# Mutations in a minibinder against a DUF2240 family protein

The target is a DUF2240 family protein from Methanomicrobiales.

Target sequence: MSLKTIVAAAFKHLRKNRLQKVEFIYYIAIDRKWMNKEEATLLLERARDAGLINLQEGVYIPGFDLAEVEIPLGFKPSTAVLKKEDPIERLVSEIAGKAGTDQRAIYAEMNMITHDHFDDRLLPEAAVMILARRYQVDAGTYRDELMKSLVQQGDKKPD

Starting binder sequence: NSKIKFDPKTEKIIKIVRETEGDTIEEAIEKFKKAFTPEEVEELGDLFMEVLLGYQNALERARNQ

A model of the two together, with the target as the first chain:
């Protein structure tokens, strides 16, 4: 299931090669009700970042040949397509590479740190940063994303 | 049974962070600044903040369950 299929569905079902932002969001959020308006806006941004849709002179056009994509009968995407790339998983992969092991071993070490040193009271974002230092992996590339995740998760002001 | 051991600076950060239950973030930062030289504060500040936030948020989640 991919962003590409959702983008193709919007253009194909509306029978257009060019869509305004409001048309795209209306189709996804109001017509199909696959997600809310805010989620549809994020989906559009992700699709644009991935080159699947391009903004030209105020309208959006497909970044690929629509005929290449078949829309499954009864197609219904989930909001899982909106998940950001997980910075923990990326950092774990780098640590595993540096340590000459696999990701499973690194997650096991994260769990051991959490259990042994923090009585099971440590978020994985922090555990992975401790391991980055231990294995001398430069986490600076990921620090901003991990800090944002920690602030957003701990910030009880969702409004 | 043996715990994973870390370098002395990391071990000290872990100890300080575990002592921050009930602290404001500002109070926790002051504990950190008192425990390390200014050079170490510059070196370790990002790690301390990450571990502090990871601990404090986990504590808050446990209280709200």
């Amino acid at each position: 299931m991919s962003l590409k299929t959702i983008v193709a569905a919007a253009f194909k079902h509306l029978r257009k090669n060019r869509l305004q932002k409001v048309e795209f969001i209306y189709y996804i959020a109001i017509d199909r009700k696959w997600m809310n308006k805010e989620e549809a806006t994020l989906l559009l941004e992700r699709a644009r970042d991935a080159g699947l849709i391009n903004l030209q002179e105020g309208v959006y056009i497909p970044g690929f040949d629509l005929a290449e994509v078949e829309i499954p009968l009864g197609f219904k995407p989930s909001t899982a397509v909106l998940k950001k790339e997980d910075p923990i998983e990326r950092l774990v992969s780098e640590i595993a590479g540096k340590a000459g092991t696999d990701q499973r071993a690194i997650y096991a070490e994260m769990n051991m740190i959490t259990h042994d040193h923090f009585d099971d009271r440590l978020l994985p974002e922090a555990a992975v940063m401790i391991l980055a230092r231990r294995y001398q992996v430069d986490a600076g590339t990921y620090r901003d994303e991990l800090m944002k995740s920690l602030v957003q998760q701990g910030d009880k002001k969702p409004d | 049974n043996s715990k994973i051991k870390f370098d002395p600076k990391t071990e000290k950060i872990i100890k300080i962070v575990r002592e921050t239950e009930g602290d404001t973030i500002e109070e926790a930062i002051e504990k950190f600044k008192k425990a390390f030289t200014p050079e170490e504060v510059e070196e370790l500040g990002d790690l301390f903040m990450e571990v502090l936030l990871g601990y404090q948020n986990a504590l808050e989640r446990a209280r709200n369950q």

All structures and outcomes here are computed predictions, with nothing measured in a laboratory.

## G to M at position 54

Mutating G to M at position 54, in the binder's third helix, is predicted to be strongly deleterious. G54 forms a backbone-to-backbone hydrogen bond with target L123, whereas the mutant cannot be placed reliably on the target. Such a close approach probably leaves no room for methionine. The starting design remains the baseline.

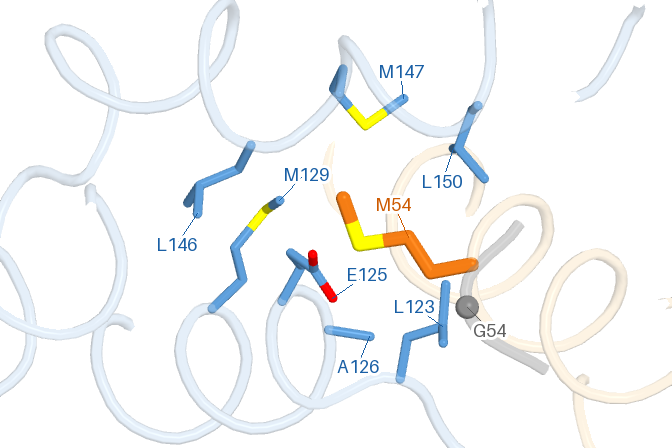
G to M at position 54 near target L123, A126 and L150, with the old side chain gray, the new one orange and target residues blue. Each close-up shows one of several predicted models, with close polar atoms joined by dashes; a bond that most other predictions lack is treated as absent in the text.

## F to L at position 6 and N to I at position 57

Together, F to L at position 6, in the N-terminal loop, and N to I at position 57, in helix 3, are predicted to be beneficial. L6 keeps the phenylalanine's contacts with target H117 and I130 but loses I113 and R134. N57 touches target L123 and hydrogen-bonds to the L150 backbone; I57 instead rests against L123, L150 and G154. A nonpolar side chain plausibly suits these leucines, although neither mutation can be credited alone. This mutant becomes the baseline.

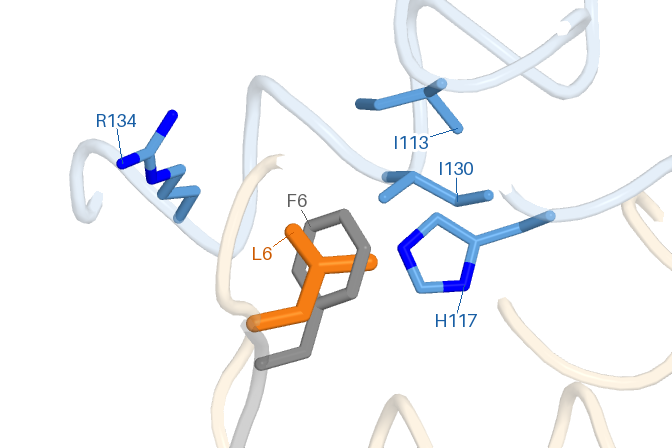
F to L at position 6, with target I113, H117, I130 and R134.

## K to E at position 5

The loop mutation K to E at position 5 is predicted to be neutral. K5 only grazes target R134, while E5 hydrogen-bonds to it through the backbone. That bond needs no particular side chain, which may explain why reversing the charge matters little. The baseline stands.

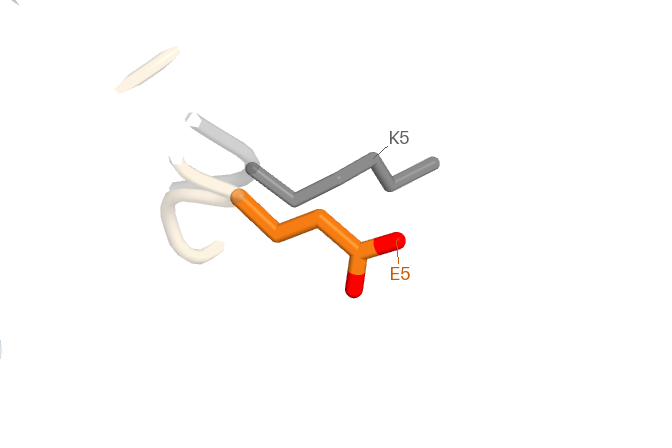
K to E at position 5, with no target residue near enough to draw.

## L to Y at position 53 and L to D at position 59

A neutral effect is predicted for L to Y at position 53 with L to D at position 59, both in helix 3. Y53 adds target L150 to the leucine's contact with M147, and D59 turns a marginal contact with target R121 into a salt bridge. Meanwhile, binder R18 comes near the like-charged R121, possibly offsetting these gains. Neither mutation is kept.

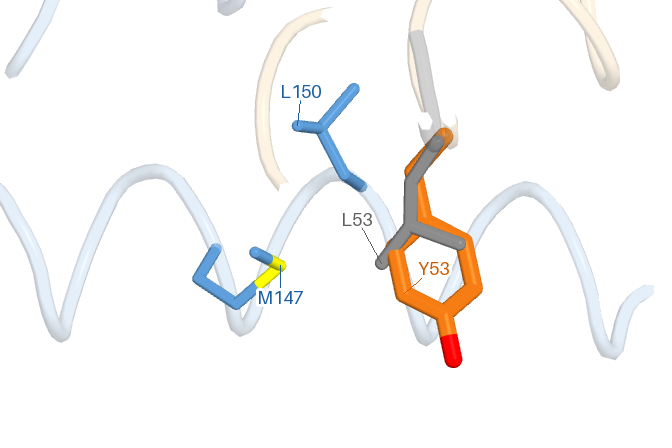
L to Y at position 53, with target M147 and L150.

## I to S at position 14 and L to V at position 44

Combining I to S at position 14, in helix 1, with L to V at position 44, in helix 3, is predicted to be neutral. The small serine retains target F118 but loses the isoleucine's contact with H117. Both L44 and V44 only brush target R133. Full bulk seems unnecessary at either site, and the baseline is unchanged.

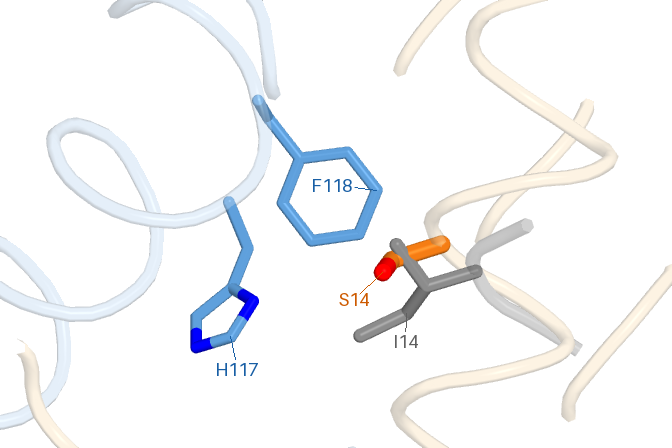
I to S at position 14, with target H117 and F118.

## A to P at position 62

Near the end of helix 3, A to P at position 62 is predicted to be neutral. A62 skims target R121, and P62 makes no consistent contact, although binder R63 gains a hydrogen bond to the target D119 backbone. Proline is probably tolerated because little helix follows it. It is not adopted.

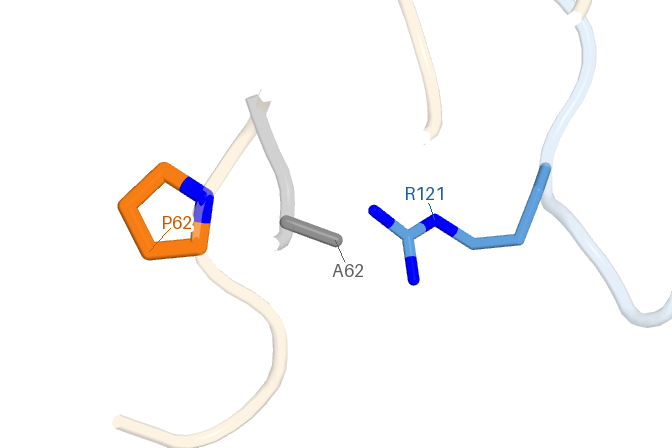
A to P at position 62, with target R121.

## R to K at position 18

The prediction for R to K at position 18, in helix 1, is neutral. Lysine preserves the salt bridge with target D119 and the hydrogen bond to the H117 backbone, while its packing shifts from F118 to H117. The two long, positive side chains appear interchangeable, and R18 stays.

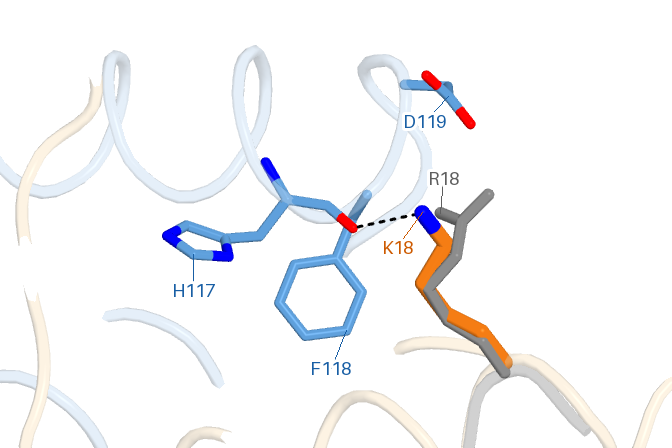
R to K at position 18, with target H117, F118 and D119.

## E to P at position 50

Changing E to P at position 50, within helix 3, is predicted to be beneficial. E50 lies against target A126, M129, L146, M147 and L150, whereas P50 touches only M129 and M147. Nearby, binder M49 gains contact with M147, and binder D46 gains a backbone hydrogen bond to target R143. Removing a charge from this nonpolar patch likely outweighs the lost contacts and proline's usual cost in a helix. The mutant is the new baseline.

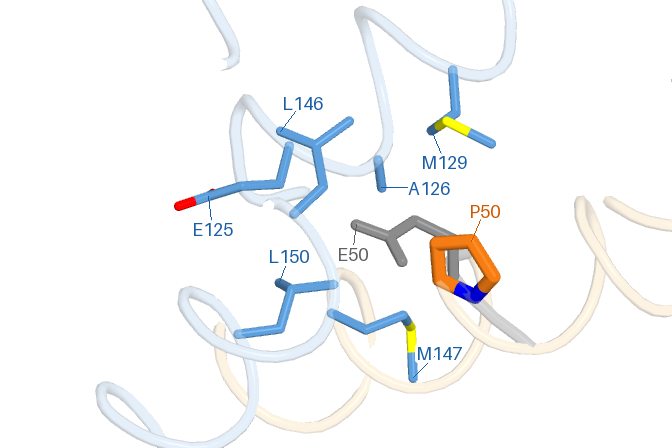
E to P at position 50, with target A126, M129, L146, M147 and L150.

## I to Q at position 4 and D to W at position 7

The loop mutations I to Q at position 4 and D to W at position 7 are jointly predicted to be strongly deleterious. Q4 keeps a backbone hydrogen bond to target H117 but loses the isoleucine's packing against E109, M112 and R134. W7 trades the salt bridge with target R133 for contact with I130. Binder K5 and L6 also lose their hold on R134, suggesting that the loop is displaced. Either mutation could be responsible, and both are discarded.

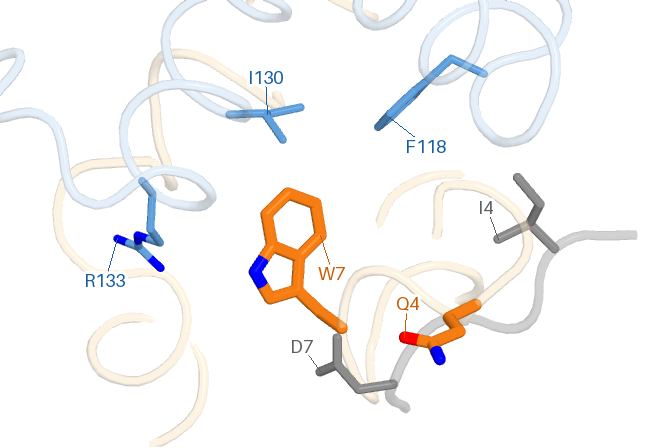
I to Q at position 4 and D to W at position 7, with the old binder overlaid on the new pose beside target F118, I130 and R133.

## E to Q at position 60

In helix 3, E to Q at position 60 is predicted to be neutral. E60 has only a glancing contact with target P158, and Q60 has no persistent partner. The charge appears unimportant at this peripheral site, and the baseline is retained.

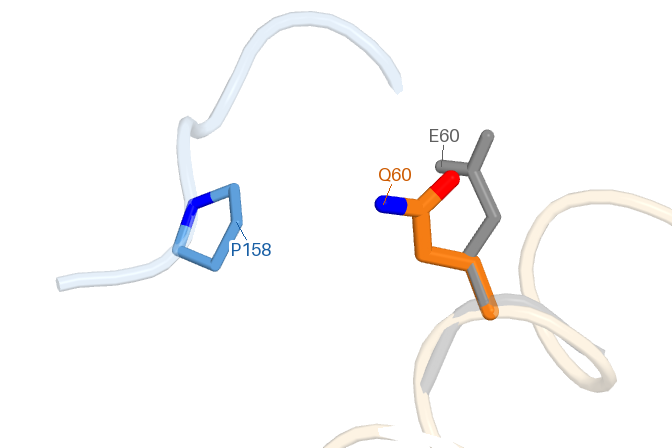
E to Q at position 60, with target P158.

## I to T at position 14 and V to W at position 17

A strongly deleterious effect is predicted for I to T at position 14 with V to W at position 17, both in helix 1. T14 still meets target H117 and F118, and W17 presses against F118, which valine scarcely reaches. Binder R18, however, loses F118 and its hydrogen bond to the H117 backbone. Since serine is tolerated at position 14 in an earlier mutant, crowding by tryptophan is the likelier cause, though it is not tested alone. The pair is dropped.

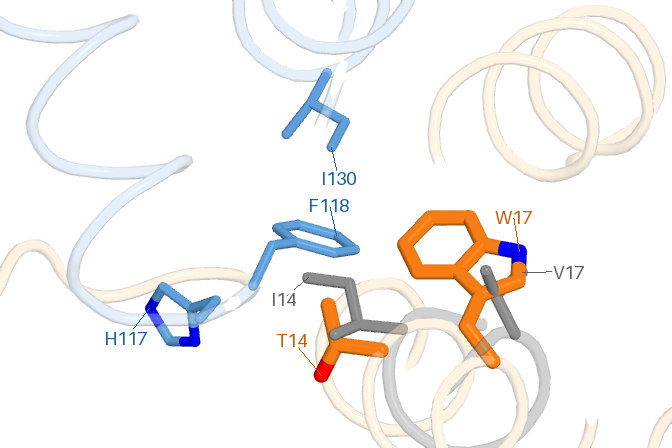
I to T at position 14 and V to W at position 17, with target H117, F118 and I130.

## R to M at position 18

Replacing R with M at position 18, in helix 1, is predicted to be neutral. Methionine keeps the contact with target F118 but gives up the D119 salt bridge and the hydrogen bond to the H117 backbone. Those polar interactions therefore seem dispensable. The baseline keeps R18.

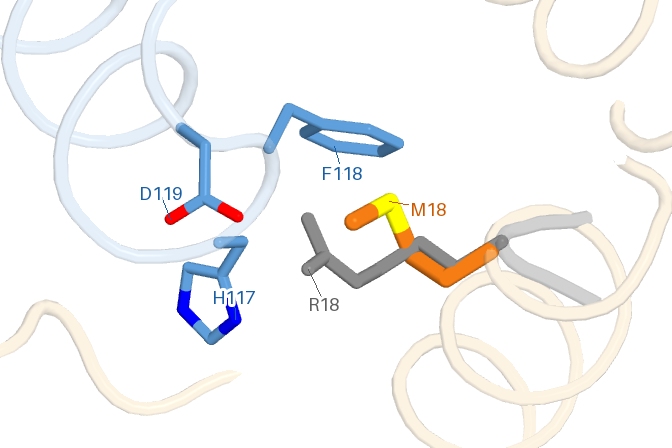
R to M at position 18, with target H117, F118 and D119.

## N to R at position 64

In the C-terminal loop, N to R at position 64 is predicted to be neutral. N64 has no regular target contact, while the longer arginine reaches target P158. A contact between two chain ends, both probably mobile, may add little. The mutation is not carried forward.

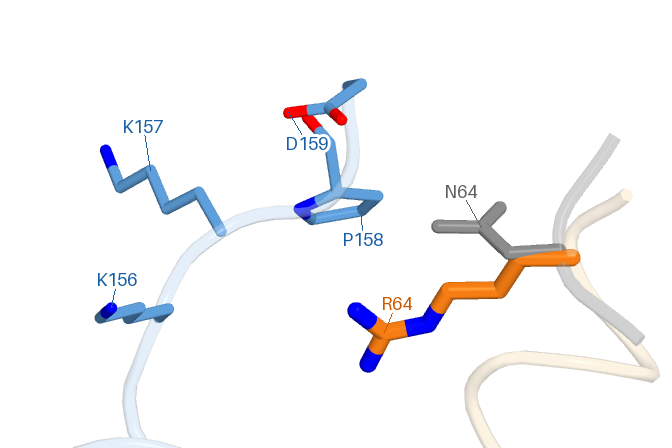
N to R at position 64, with target K156, K157, P158 and D159.

## G to P at position 54 and R to Y at position 61

The helix 3 pair G to P at position 54 and R to Y at position 61 is predicted to be strongly deleterious. P54 contacts target A126 and L150 but loses the glycine's backbone hydrogen bond with L123. Y61 loses the arginine's hydrogen bond to target Q153 and only grazes G154. The result fits a need for glycine at position 54, as methionine suggests, although Y61 may contribute. The baseline stands.

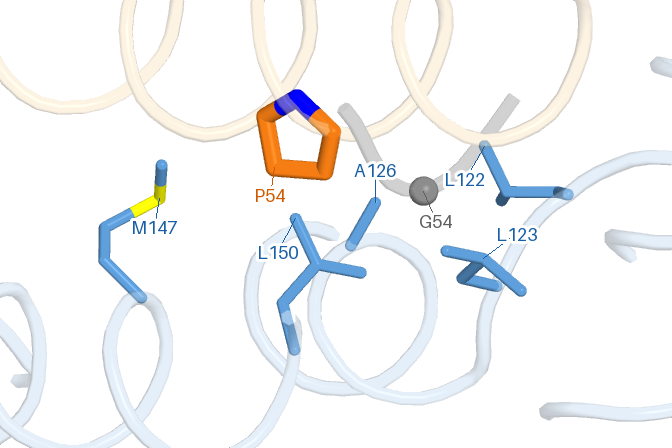
G to P at position 54, with target L122, L123, A126, M147 and L150.

## I to L at position 14

For I to L at position 14, in helix 1, the predicted effect is neutral. Leucine keeps target H117 and F118 and adds I130, but binder I4 and L6 lose their contacts with H117. The gains and losses may cancel, and I14 is retained.

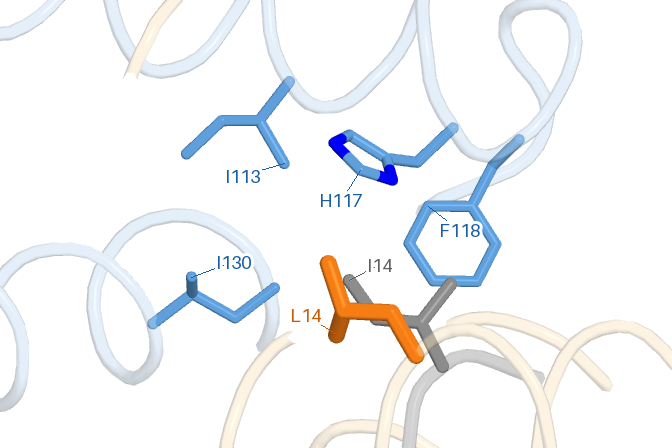
I to L at position 14, with target I113, H117, F118 and I130.

## K to A at position 3

Shortening K to A at position 3, in the N-terminal loop, is predicted to be neutral. K3 lies against target D116, whereas A3 only brushes M112, and binder I4 loses its backbone hydrogen bond to target H117. The lysine seems to contribute little, and the baseline is unchanged.

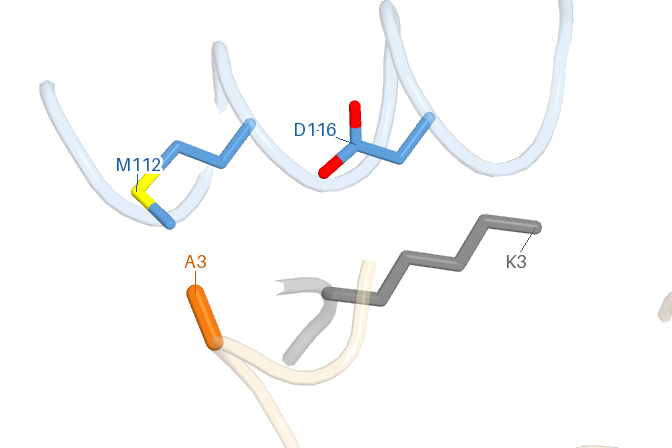
K to A at position 3, with target M112 and D116.

## D to P at position 46 and P to E at position 50

Pairing D to P at position 46 with P to E at position 50, both in helix 3, is predicted to be deleterious. P46 still touches target R143 but loses the salt bridge and backbone hydrogen bond. E50 spreads beyond the proline's contacts with target M129 and M147 to E125, A126, L146 and L150. This returns a negative charge to nonpolar surroundings, beside the acidic E125, which plausibly costs more than the contacts provide. Neither mutation is kept.

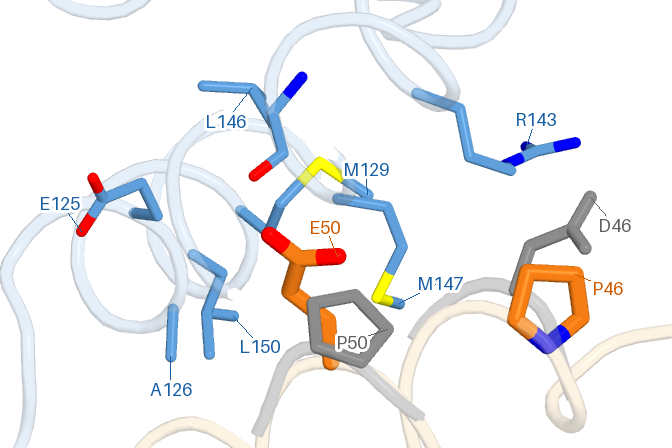
D to P at position 46 and P to E at position 50, with target E125, M129, R143 and M147.

## D to P at position 46

On its own, D to P at position 46 is predicted to be neutral. Proline loses the salt bridge with target R143 but keeps both the packing and the backbone hydrogen bond. This points to E50 as the main liability in the preceding mutant. D46 stays in the baseline.

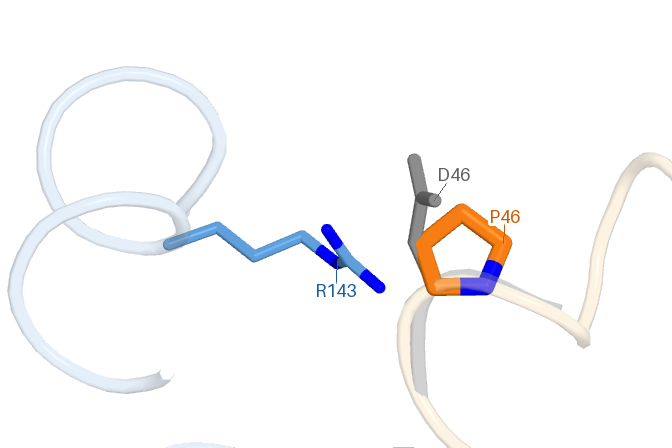
D to P at position 46, with target R143.

## K to R at position 3 and D to S at position 46

A neutral outcome is predicted for K to R at position 3, in the loop, with D to S at position 46, in helix 3. R3 keeps the lysine's contact with target D116 and adds a hydrogen bond to its backbone. S46 touches target R143 without the aspartate's salt bridge or backbone hydrogen bond, again suggesting that this charge is optional. The baseline stands.

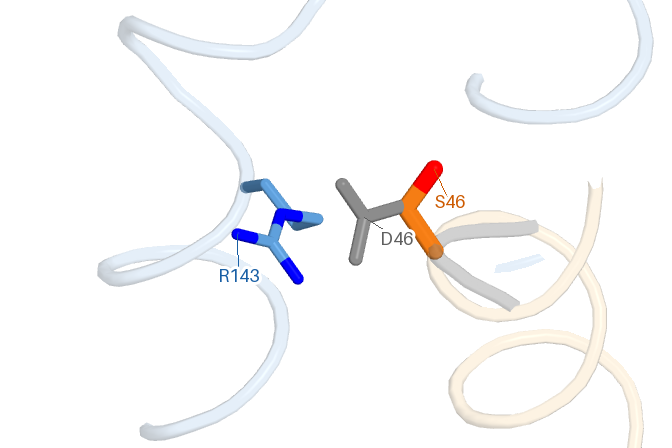
D to S at position 46, with target R143.

## The resulting design

The best design carries F to L at position 6, N to I at position 57 and E to P at position 50. Its interface is modelled confidently and is predicted to be much better than that of the start.

Final binder sequence: NSKIKLDPKTEKIIKIVRETEGDTIEEAIEKFKKAFTPEEVEELGDLFMPVLLGYQIALERARNQ

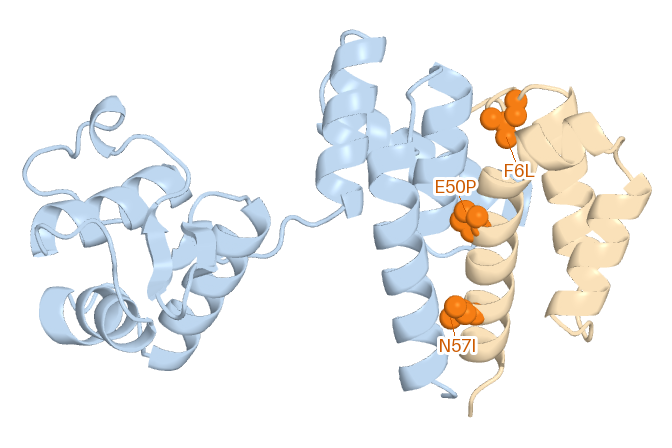
The final complex, with the target pale blue, the binder pale orange and side chains that differ from the start as orange spheres.

## What the predictions favor

The predictions favor a closely fitted, largely nonpolar face on binder helix 3. Position 54 appears to need glycine, whose backbone meets target L123, and proline is preferred to glutamate at position 50, against target M129 and M147. I57, beside target L123 and L150, is favored jointly with L6, beside target H117, I130 and R134. Binder L47, V51, Y55 and A58 line the same face around target F118, L122 and I130, but are untested.

In the loop, nonpolar I4 and acidic D7, which pairs with target R133, are best preserved, although their roles are not separated. Positions 3, 5, 18, 46, 60, 62 and 64 tolerate the mutations tried, and the salt bridges to target D119 and R143 appear optional. The predictions argue against larger residues at position 54, glutamate at position 50 and probably tryptophan at position 17. Additional contacts alone do not reliably improve predicted binding.